# Fitting a helical minibinder to an RWD domain

A binder that buries a mixed protein surface has to cover the hydrocarbon while compensating charged and polar groups for the water they lose. The site on this RWD domain-containing protein posed that problem, with leucine, methionine and aromatic side chains lying among lysines, arginines and glutamates.

Target sequence: MPWSVSQRKRLDVVEKGILESYFGDKITWNDPQGKTTVELKISTNSDNHYTLRIYLPSDYPNSCPELTVASPKELKRKDGTPMNGFASDADHTYGTKDGLIKICHFHQGKWTNEYTLYQVFMKGLLWLEAYESHRQTGKPISTYLREI

Starting binder: MSEKLEEYKEFLKDSAEFMELLRAYMEQARKEKNPEDQKIFFKRLKKMQKALDKHFKEEKKLLKELAEELEKQ

Predicted complex (target, then binder):
Amino acid sequence: MPWSVSQRKRLDVVEKGILESYFGDKITWNDPQGKTTVELKISTNSDNHYTLRIYLPSDYPNSCPELTVASPKELKRKDGTPMNGFASDADHTYGTKDGLIKICHFHQGKWTNEYTLYQVFMKGLLWLEAYESHRQTGKPISTYLREI
Amino acid sequence: MSEKLEEYKEFLKDSAEFMELLRAYMEQARKEKNPEDQKIFFKRLKKMQKALDKHFKEEKKLLKELAEELEKQ
């Protein structure tokens, strides 16, 4: 699905400009068959490496994009049970997309076209830090995150 | 256009620096073993996240102006 002229300007000037400025070569844009995703390779303060993936809705920026953890493909709780499953408020997750965990970042009802992909990725990084805090303490991810 | 984009990028630099502080504080908070002190750390951690969200919202005017300028192109 081709982007409109307005959407293309938003993506090429604003979103790409910000993301490349802060993340450089860690950002990858993919547009298979006109369905655009953006990936960020990032590490937490514990030096663990992840790939976050944003899926752009066809009417971006008007609808809230989806955010997943693309690598590792499976995340486990401290007790060894997998987190890839149904939505969980305690985990700040919305279920899965392509088998990947979907992370809560912005409340869908509070999303406006004035938010950016950079801000979505920052929420994702914060979730990853909370996930690692859960892994270390056994406390729910929600212990470390503000309610959305 | 390019001046507005650079102004927006510069404002986001503050949030990027704050994000580094927030992540460091979360790391500190998870190491605390005293339950009463943990409560203080968790409350502070959530206040910092509220401040981050407020900063994200305050860029609304600049992004709106950028979007309006892009529509004129």

The 73-residue binder laid two helices across the site. All structures and binding outcomes here were computed, not measured. In each trial, a script made several replacements in the incumbent, the best design so far, so no result isolated a single replacement.

## Trial 1: M19N+K46F+K57E+A67M

M19N+K46F+K57E+A67M brought a predicted gain in binding. Binder F46 kept the lysine's contacts with target L145 and R146 and added Y144, plausibly burying more nonpolar surface. Binder N19 traded contact with target L125 and L126 for a hydrogen bond to the M122 backbone. Binder E57 hydrogen-bonded to target Y115, and binder M67 reached target R10. This variant became the incumbent.

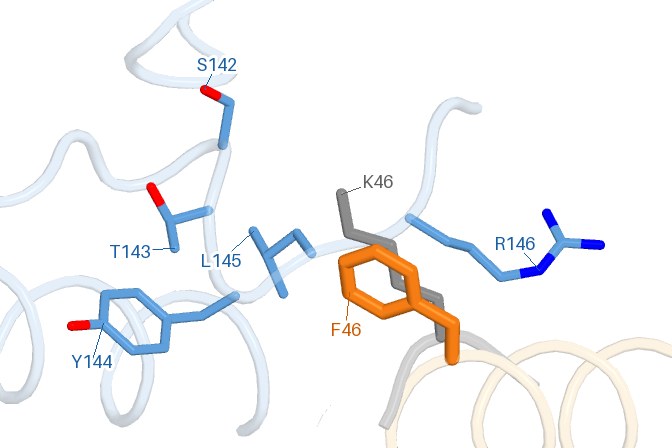
K46F beside target Y144, L145 and R146, with the old side chain gray, the new one orange and target residues blue. The close-ups each come from a single predicted structure, whose polar contacts are dashed; the text goes by what most predictions agree on, which may be fewer bonds.

## Trial 2: N19V+E27I+R30A+K54D

The binder with N19V+E27I+R30A+K54D was predicted to be comparable to the incumbent, which stayed. Binder A30 gave up a salt bridge to target E129 and hydrogen bonds to S46, S133 and Q136, while V19 lost its bond to the target backbone. E27I removed a negative charge near target E129, perhaps in compensation. Binder position 54 remained outside the interface.

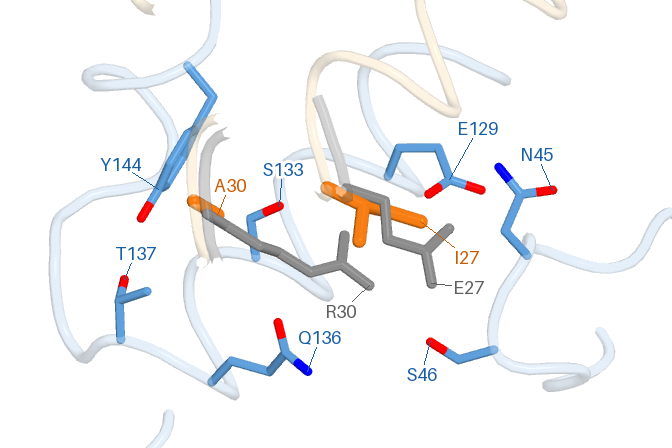
R30A and E27I near target N45, E129, S133 and Y144.

## Trial 3: Y8K+S15Y+A16G+L52Y

Y8K+S15Y+A16G+L52Y reduced predicted binding and was discarded. Binder Y15 gained contact with target Y118, Q119 and M122, but K8 and G16 drew away from target I18 and Y22, respectively. Binder Y52 only grazed the surface. The lost packing, together with glycine's tendency to loosen helices, may have outweighed the gain.

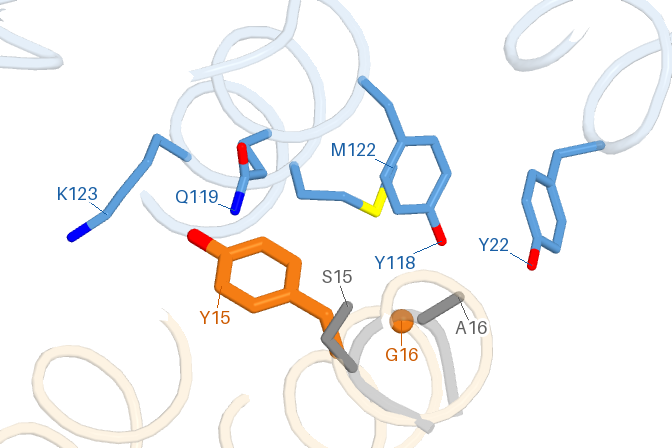
S15Y and A16G near target Y22, Y118, Q119 and M122.

## Trial 4: R23K+Q38R+F46L+K60E

The predicted affinity of R23K+Q38R+F46L+K60E was far below the incumbent's. Binder K23 no longer lay against target L125 and L126, and L46 retained only target L145. Binder E60 lost the hydrogen bond to target Y115 and brought a negative charge beside E114, a likely repulsion. Binder R38 lost a hydrogen bond to target K139.

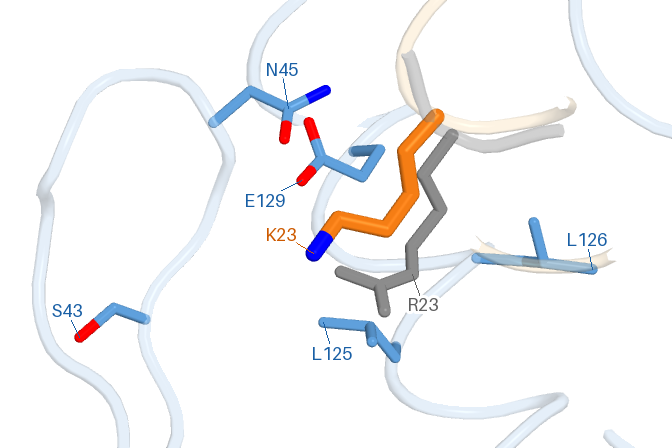
R23K near target N45, L125, L126 and E129.

## Trial 5: L5V+R30K+M67N+E71R

The binder was changed by L5V+R30K+M67N+E71R, and a large predicted impairment followed. Binder K30 lost arginine's polar network, R71 lost the hydrogen bond to target S6, and V5 remained peripheral. Binder N67 exchanged packing for hydrogen bonds to target R10 and N113. Since alanine at position 30 had been tolerated, the missing network alone seemed an insufficient explanation.

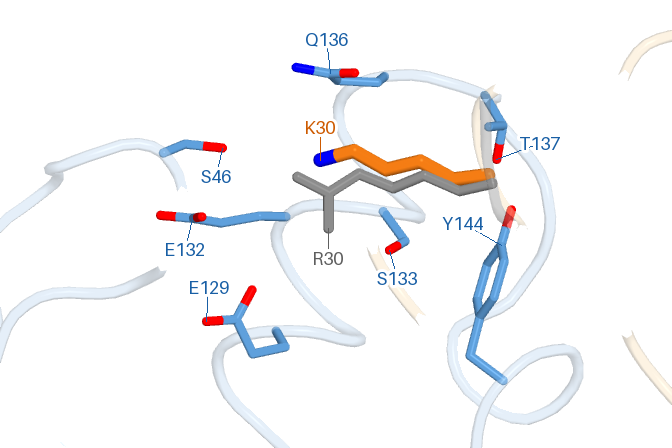
R30K near target E129, S133, Q136 and Y144.

## Trial 6: Q49T+K60Y+L63H+L70H

For Q49T+K60Y+L63H+L70H, the predicted consequence was a large loss, with no reliable placement on the target. In the incumbent, binder Q49 had bonded to the backbone of target Y144 and R146, and binder K60 to target Y115. Binder L63 and L70 had rested against target E114 and V13, respectively. What the new side chains did was unresolved.

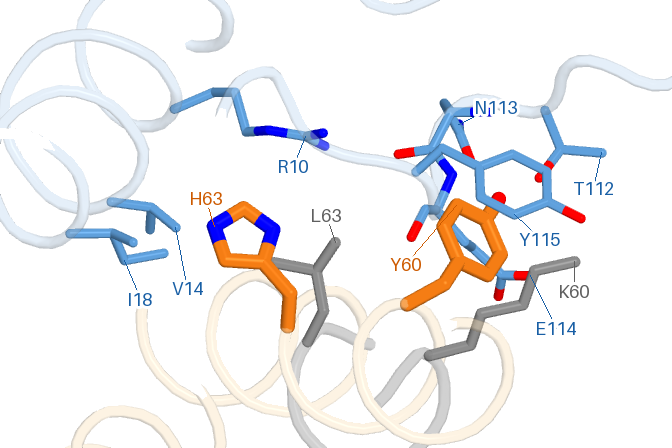
K60Y and L63H, laid onto the incumbent's pose, near target V14, E114 and Y115.

## Trial 7: K9L+Q49R+K50S+M67D

With K9L+Q49R+K50S+M67D, the binder was predicted to be far weaker than the incumbent. Binder R49 replaced glutamine's backbone bonds with one to target L145 and put positive charge near K123, probably a poor exchange. Binder S50 left target R146, and the salt bridge from binder D53 to that arginine disappeared. New contacts from binder L9 to target I18 and Y22, and a salt bridge from binder D67 to target R10, did not compensate.

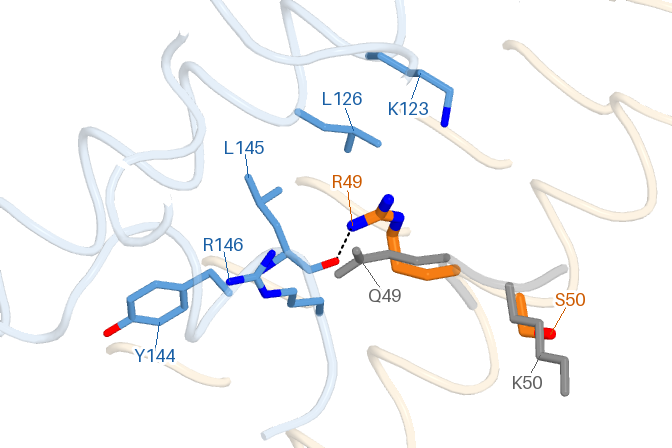
Q49R and K50S near target K123, Y144, L145 and R146.

## Trial 8: L12Y+F42L+K60F+K64L

L12Y+F42L+K60F+K64L sharply reduced predicted binding and left the binder's position uncertain. Binder L12 had fitted against target I18 and Y118, where tyrosine may have been too large. Binder F60 could not supply lysine's hydrogen bond to target Y115. Binder F42 had covered target T143 and Y144, whereas K64 had been marginal.

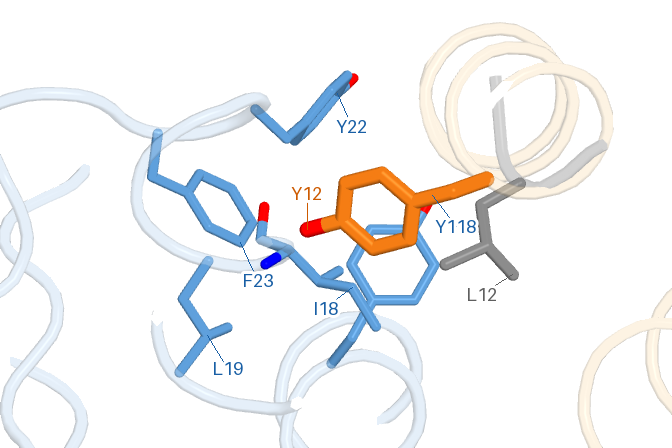
L12Y, laid onto the incumbent's pose, near target I18, Y22 and Y118.

## Trial 9: L22I+F42L+K50E+F56T

The computed affinity of L22I+F42L+K50E+F56T was about that of the incumbent, which was retained. Binder I22, L42 and E50 preserved their predecessors' contacts, making F42L an unlikely sole cause of the preceding loss. Binder T56 abandoned target F106, Q119, M122 and K123 for Y115. The contacts did not explain why this cost so little.

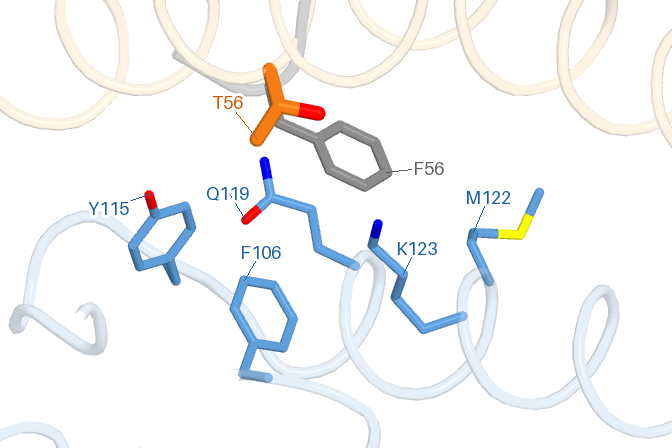
F56T near target F106, Y115, Q119, M122 and K123.

## Trial 10: R23Q+K50R+L52F+L70F

The replacements R23Q+K50R+L52F+L70F were followed by impaired binding in the model. Binder Q23, like lysine earlier, lost target L125 and L126, suggesting that arginine's reach mattered. Binder R50 set a like charge against target R146. Binder F52 gained target M122 and L126, and F70 shifted toward target V14, but the variant was dropped.

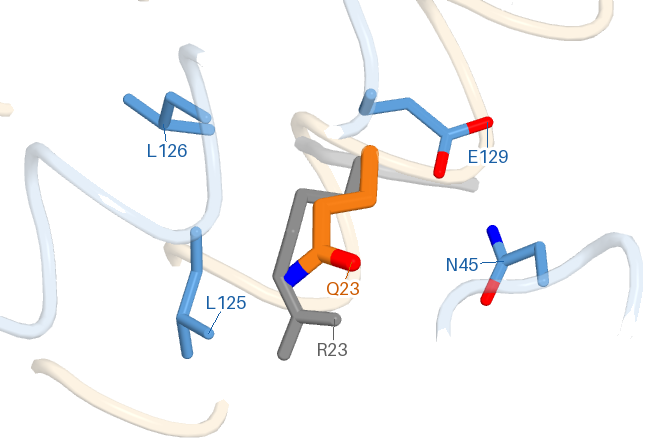
R23Q near target N45, L125, L126 and E129.

## Trial 11: A24G+M26I+E59D+L63F

A24G+M26I+E59D+L63F led to a predicted loss of binding. Binder I26 exchanged target Y144 for L126, D59 kept its hydrogen bond to target Q119, and F63 spread onto target R10, V14 and T116. These contacts offered no clear explanation, although binder G24, at the edge of the interface, may have destabilized the first helix.

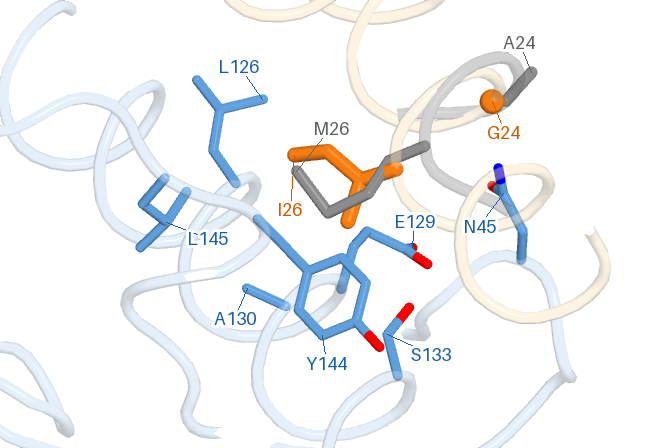
M26I and A24G near target N45, L126, E129 and Y144.

## Trial 12: K9I+A16H+E27I+Q38R

The binder with K9I+A16H+E27I+Q38R was predicted to be stronger than the incumbent and replaced it. Binder I9 added target I18 and Y22 to the lysine's contacts. Binder H16 lay against target Y22 and F23 and hydrogen-bonded to Y118, apparently suiting this aromatic patch. Binder I27 replaced repulsion near target E129 with packing, while R38 left the interface. E27I and Q38R had each appeared before without a gain, so the change at the aromatic patch was a plausible contributor.

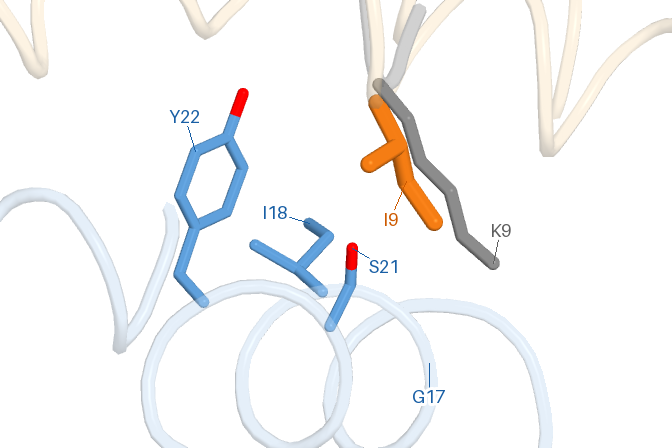
K9I beside target G17, I18, S21 and Y22.

## Trial 13: D53E+F56L+L66Y+M67I

D53E+F56L+L66Y+M67I left predicted binding essentially as it was, and the incumbent stood. Binder E53 kept the salt bridge to target K123 but lost that to R146. Binder L56 touched target Y115 and Q119, again suggesting that this position needed no aromatic ring. Binder Y66 stayed on target V14, while I67 merely brushed target R10.

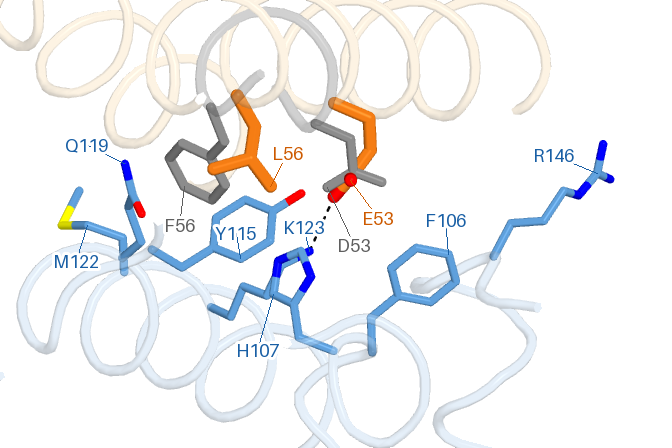
F56L and D53E near target Y115, Q119, K123 and R146.

## Trial 14: Y8F+I9H+F46Y+E71G

The predicted affinity of Y8F+I9H+F46Y+E71G was lower than the incumbent's. Binder H9 lost packing against target S21 and Y22. Binder Y46 hydrogen-bonded to the target T143 backbone but left Y144 and L145, so both replacements apparently sacrificed useful coverage. Binder F8 added target V14, and G71 lost the bond to target S6.

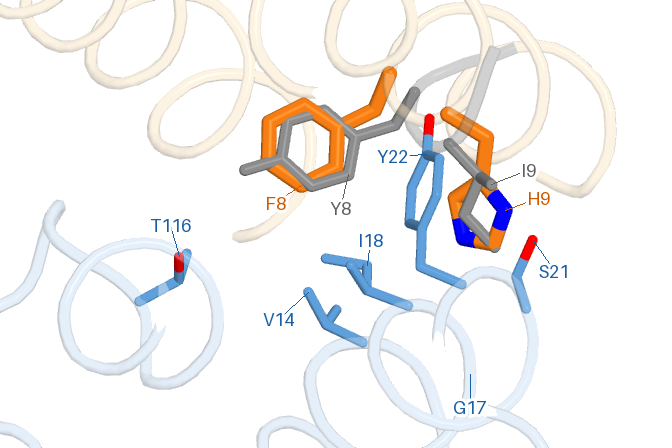
I9H and Y8F near target V14, I18, S21 and Y22.

## Trial 15: L5I+Y8R+F56S+Q73Y

After L5I+Y8R+F56S+Q73Y, predicted binding was severely impaired and no dependable complex emerged. Y8R put a charge where the binder had covered target I18, as Y8K had done. Binder S56 offered less hydrocarbon than the tolerated threonine or leucine. Either could have contributed, while binder positions 5 and 73 had been peripheral.

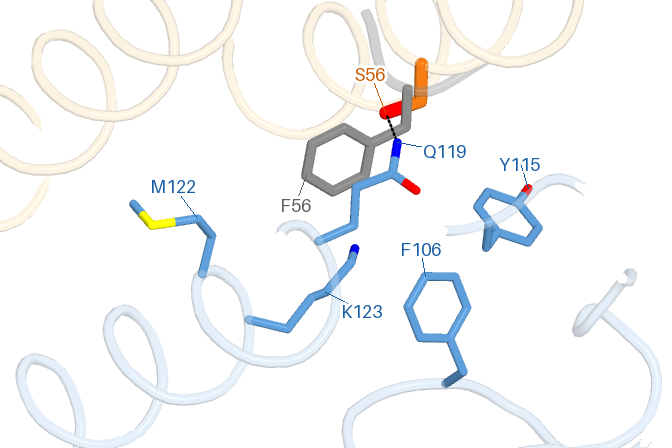
F56S near target F106, Q119, M122 and K123.

## Trial 16: D14E+M26I+R30A+E71A

D14E+M26I+R30A+E71A made no clear difference to predicted binding, so the incumbent remained. Binder I26 held target L126, E129 and Y144, and E14 made no lasting contact. Binder A30 gave up polar bonds to target E129 and S133, and A71 its bond to target S6. These bonds, probably exposed to competing water, appeared dispensable.

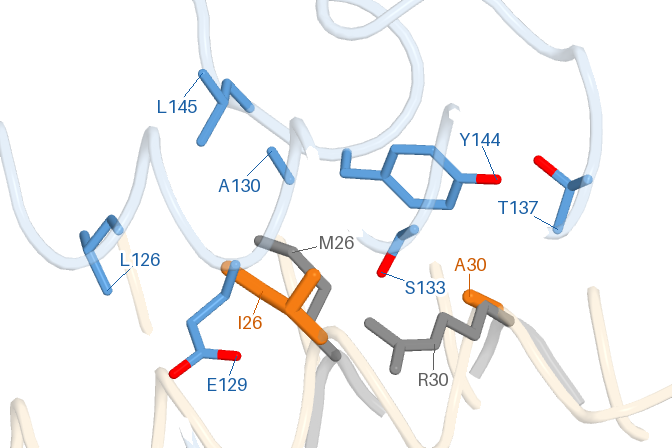
M26I and R30A near target L126, E129, S133 and Y144.

## Trial 17: K13L+H16R+Q49K+L70M

The binder carrying K13L+H16R+Q49K+L70M was predicted to be much weaker than the incumbent, and its pose shifted. Binder K49 lost all of glutamine's contacts, perhaps repelled by target K123 and R146. Binder R16 lost target F23 and Y118, although it and L13 touched target Y22. Binder M70 moved from target V13 to R10 and V14.

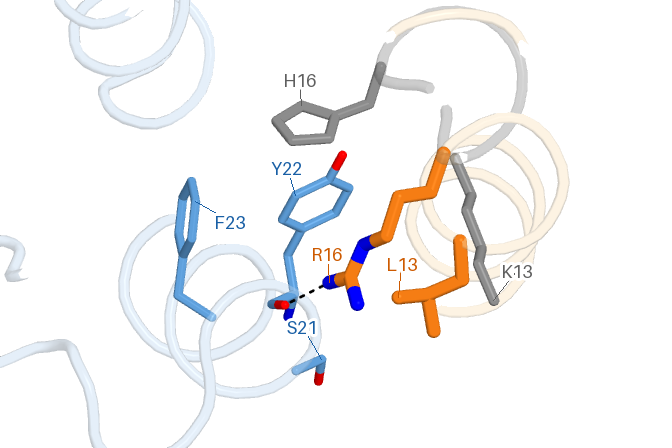
H16R and K13L near target S21, Y22 and F23, with the old binder laid onto the new pose.

## Trial 18: R30T+F46T+Q49L+L66W

R30T+F46T+Q49L+L66W lowered predicted binding. Binder L49 still touched target L145 but had no polar group for the neighboring backbone, and T46 left target Y144, L145 and R146 for I148. Weakening both holds on this loop probably mattered. Binder T30 kept a bond to target S133, and W66 added target I18.

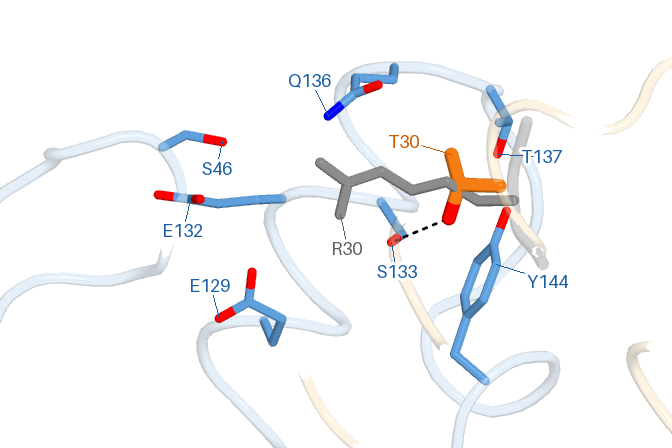
R30T near target E129, S133, Q136 and Y144.

## Trial 19: L12G+R30F+K50F+L63I

The modelled affinity of L12G+R30F+K50F+L63I was far lower than the incumbent's. Binder G12 lost leucine's packing against target I18, Y22 and Y118, probably leaving a gap and a more flexible helix. Binder F30 lost arginine's polar bonds and its contact with target Y144. Binder F50 stayed on target R146, and I63 added target T116.

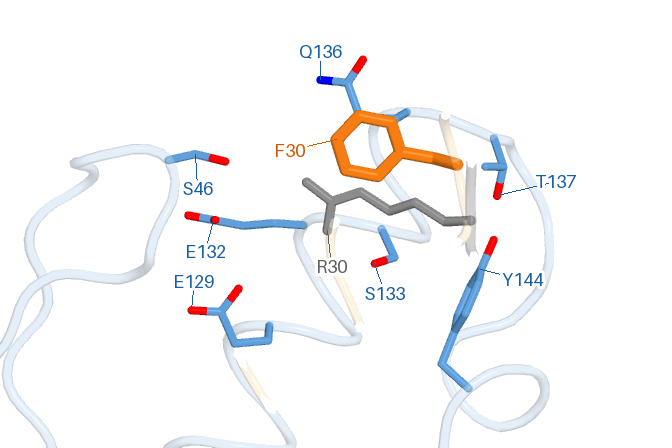
R30F near target E129, S133, Q136 and T137.

## What the target asks of a binder

The best design came from trial 12 and carried K9I+A16H+M19N+E27I+Q38R+K46F+K57E+A67M. It was predicted to bind better than the start, with a confidently modelled interface.

Final binder: MSEKLEEYIEFLKDSHEFNELLRAYMIQARKEKNPEDRKIFFKRLFKMQKALDKHFEEEKKLLKELMEELEKQ

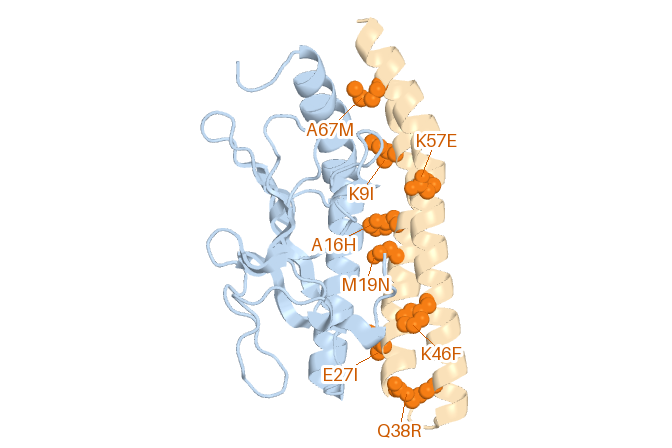
The final complex, with the target pale blue, the binder pale orange and side chains that differ from the start as orange spheres.

Although grouped replacements limited attribution, the predictions favored close coverage of the target patch formed by I18, Y22, F23 and Y118, using binder Y8, I9, L12 and H16. At the target's Y144–R146 loop they favored binder F46 for packing and Q49 for neutral hydrogen bonds to the backbone. They also favored a long arginine at binder position 23, across target L125 and L126, and lysine at position 60, beside target E114 and Y115. Every variant that replaced L12, R23, F46, Q49 or K60 fared worse, as did those that replaced binder L63 or L70.

Binder positions 30 and 71 tolerated alanine, and position 56 accepted leucine or threonine. The predictions disfavored glycine within the helices, charge against target I18, positive charge at binder position 49 and negative charge at position 60. New contacts elsewhere generally did not repay the loss of packing at the aromatic patch or of backbone bonds at the loop.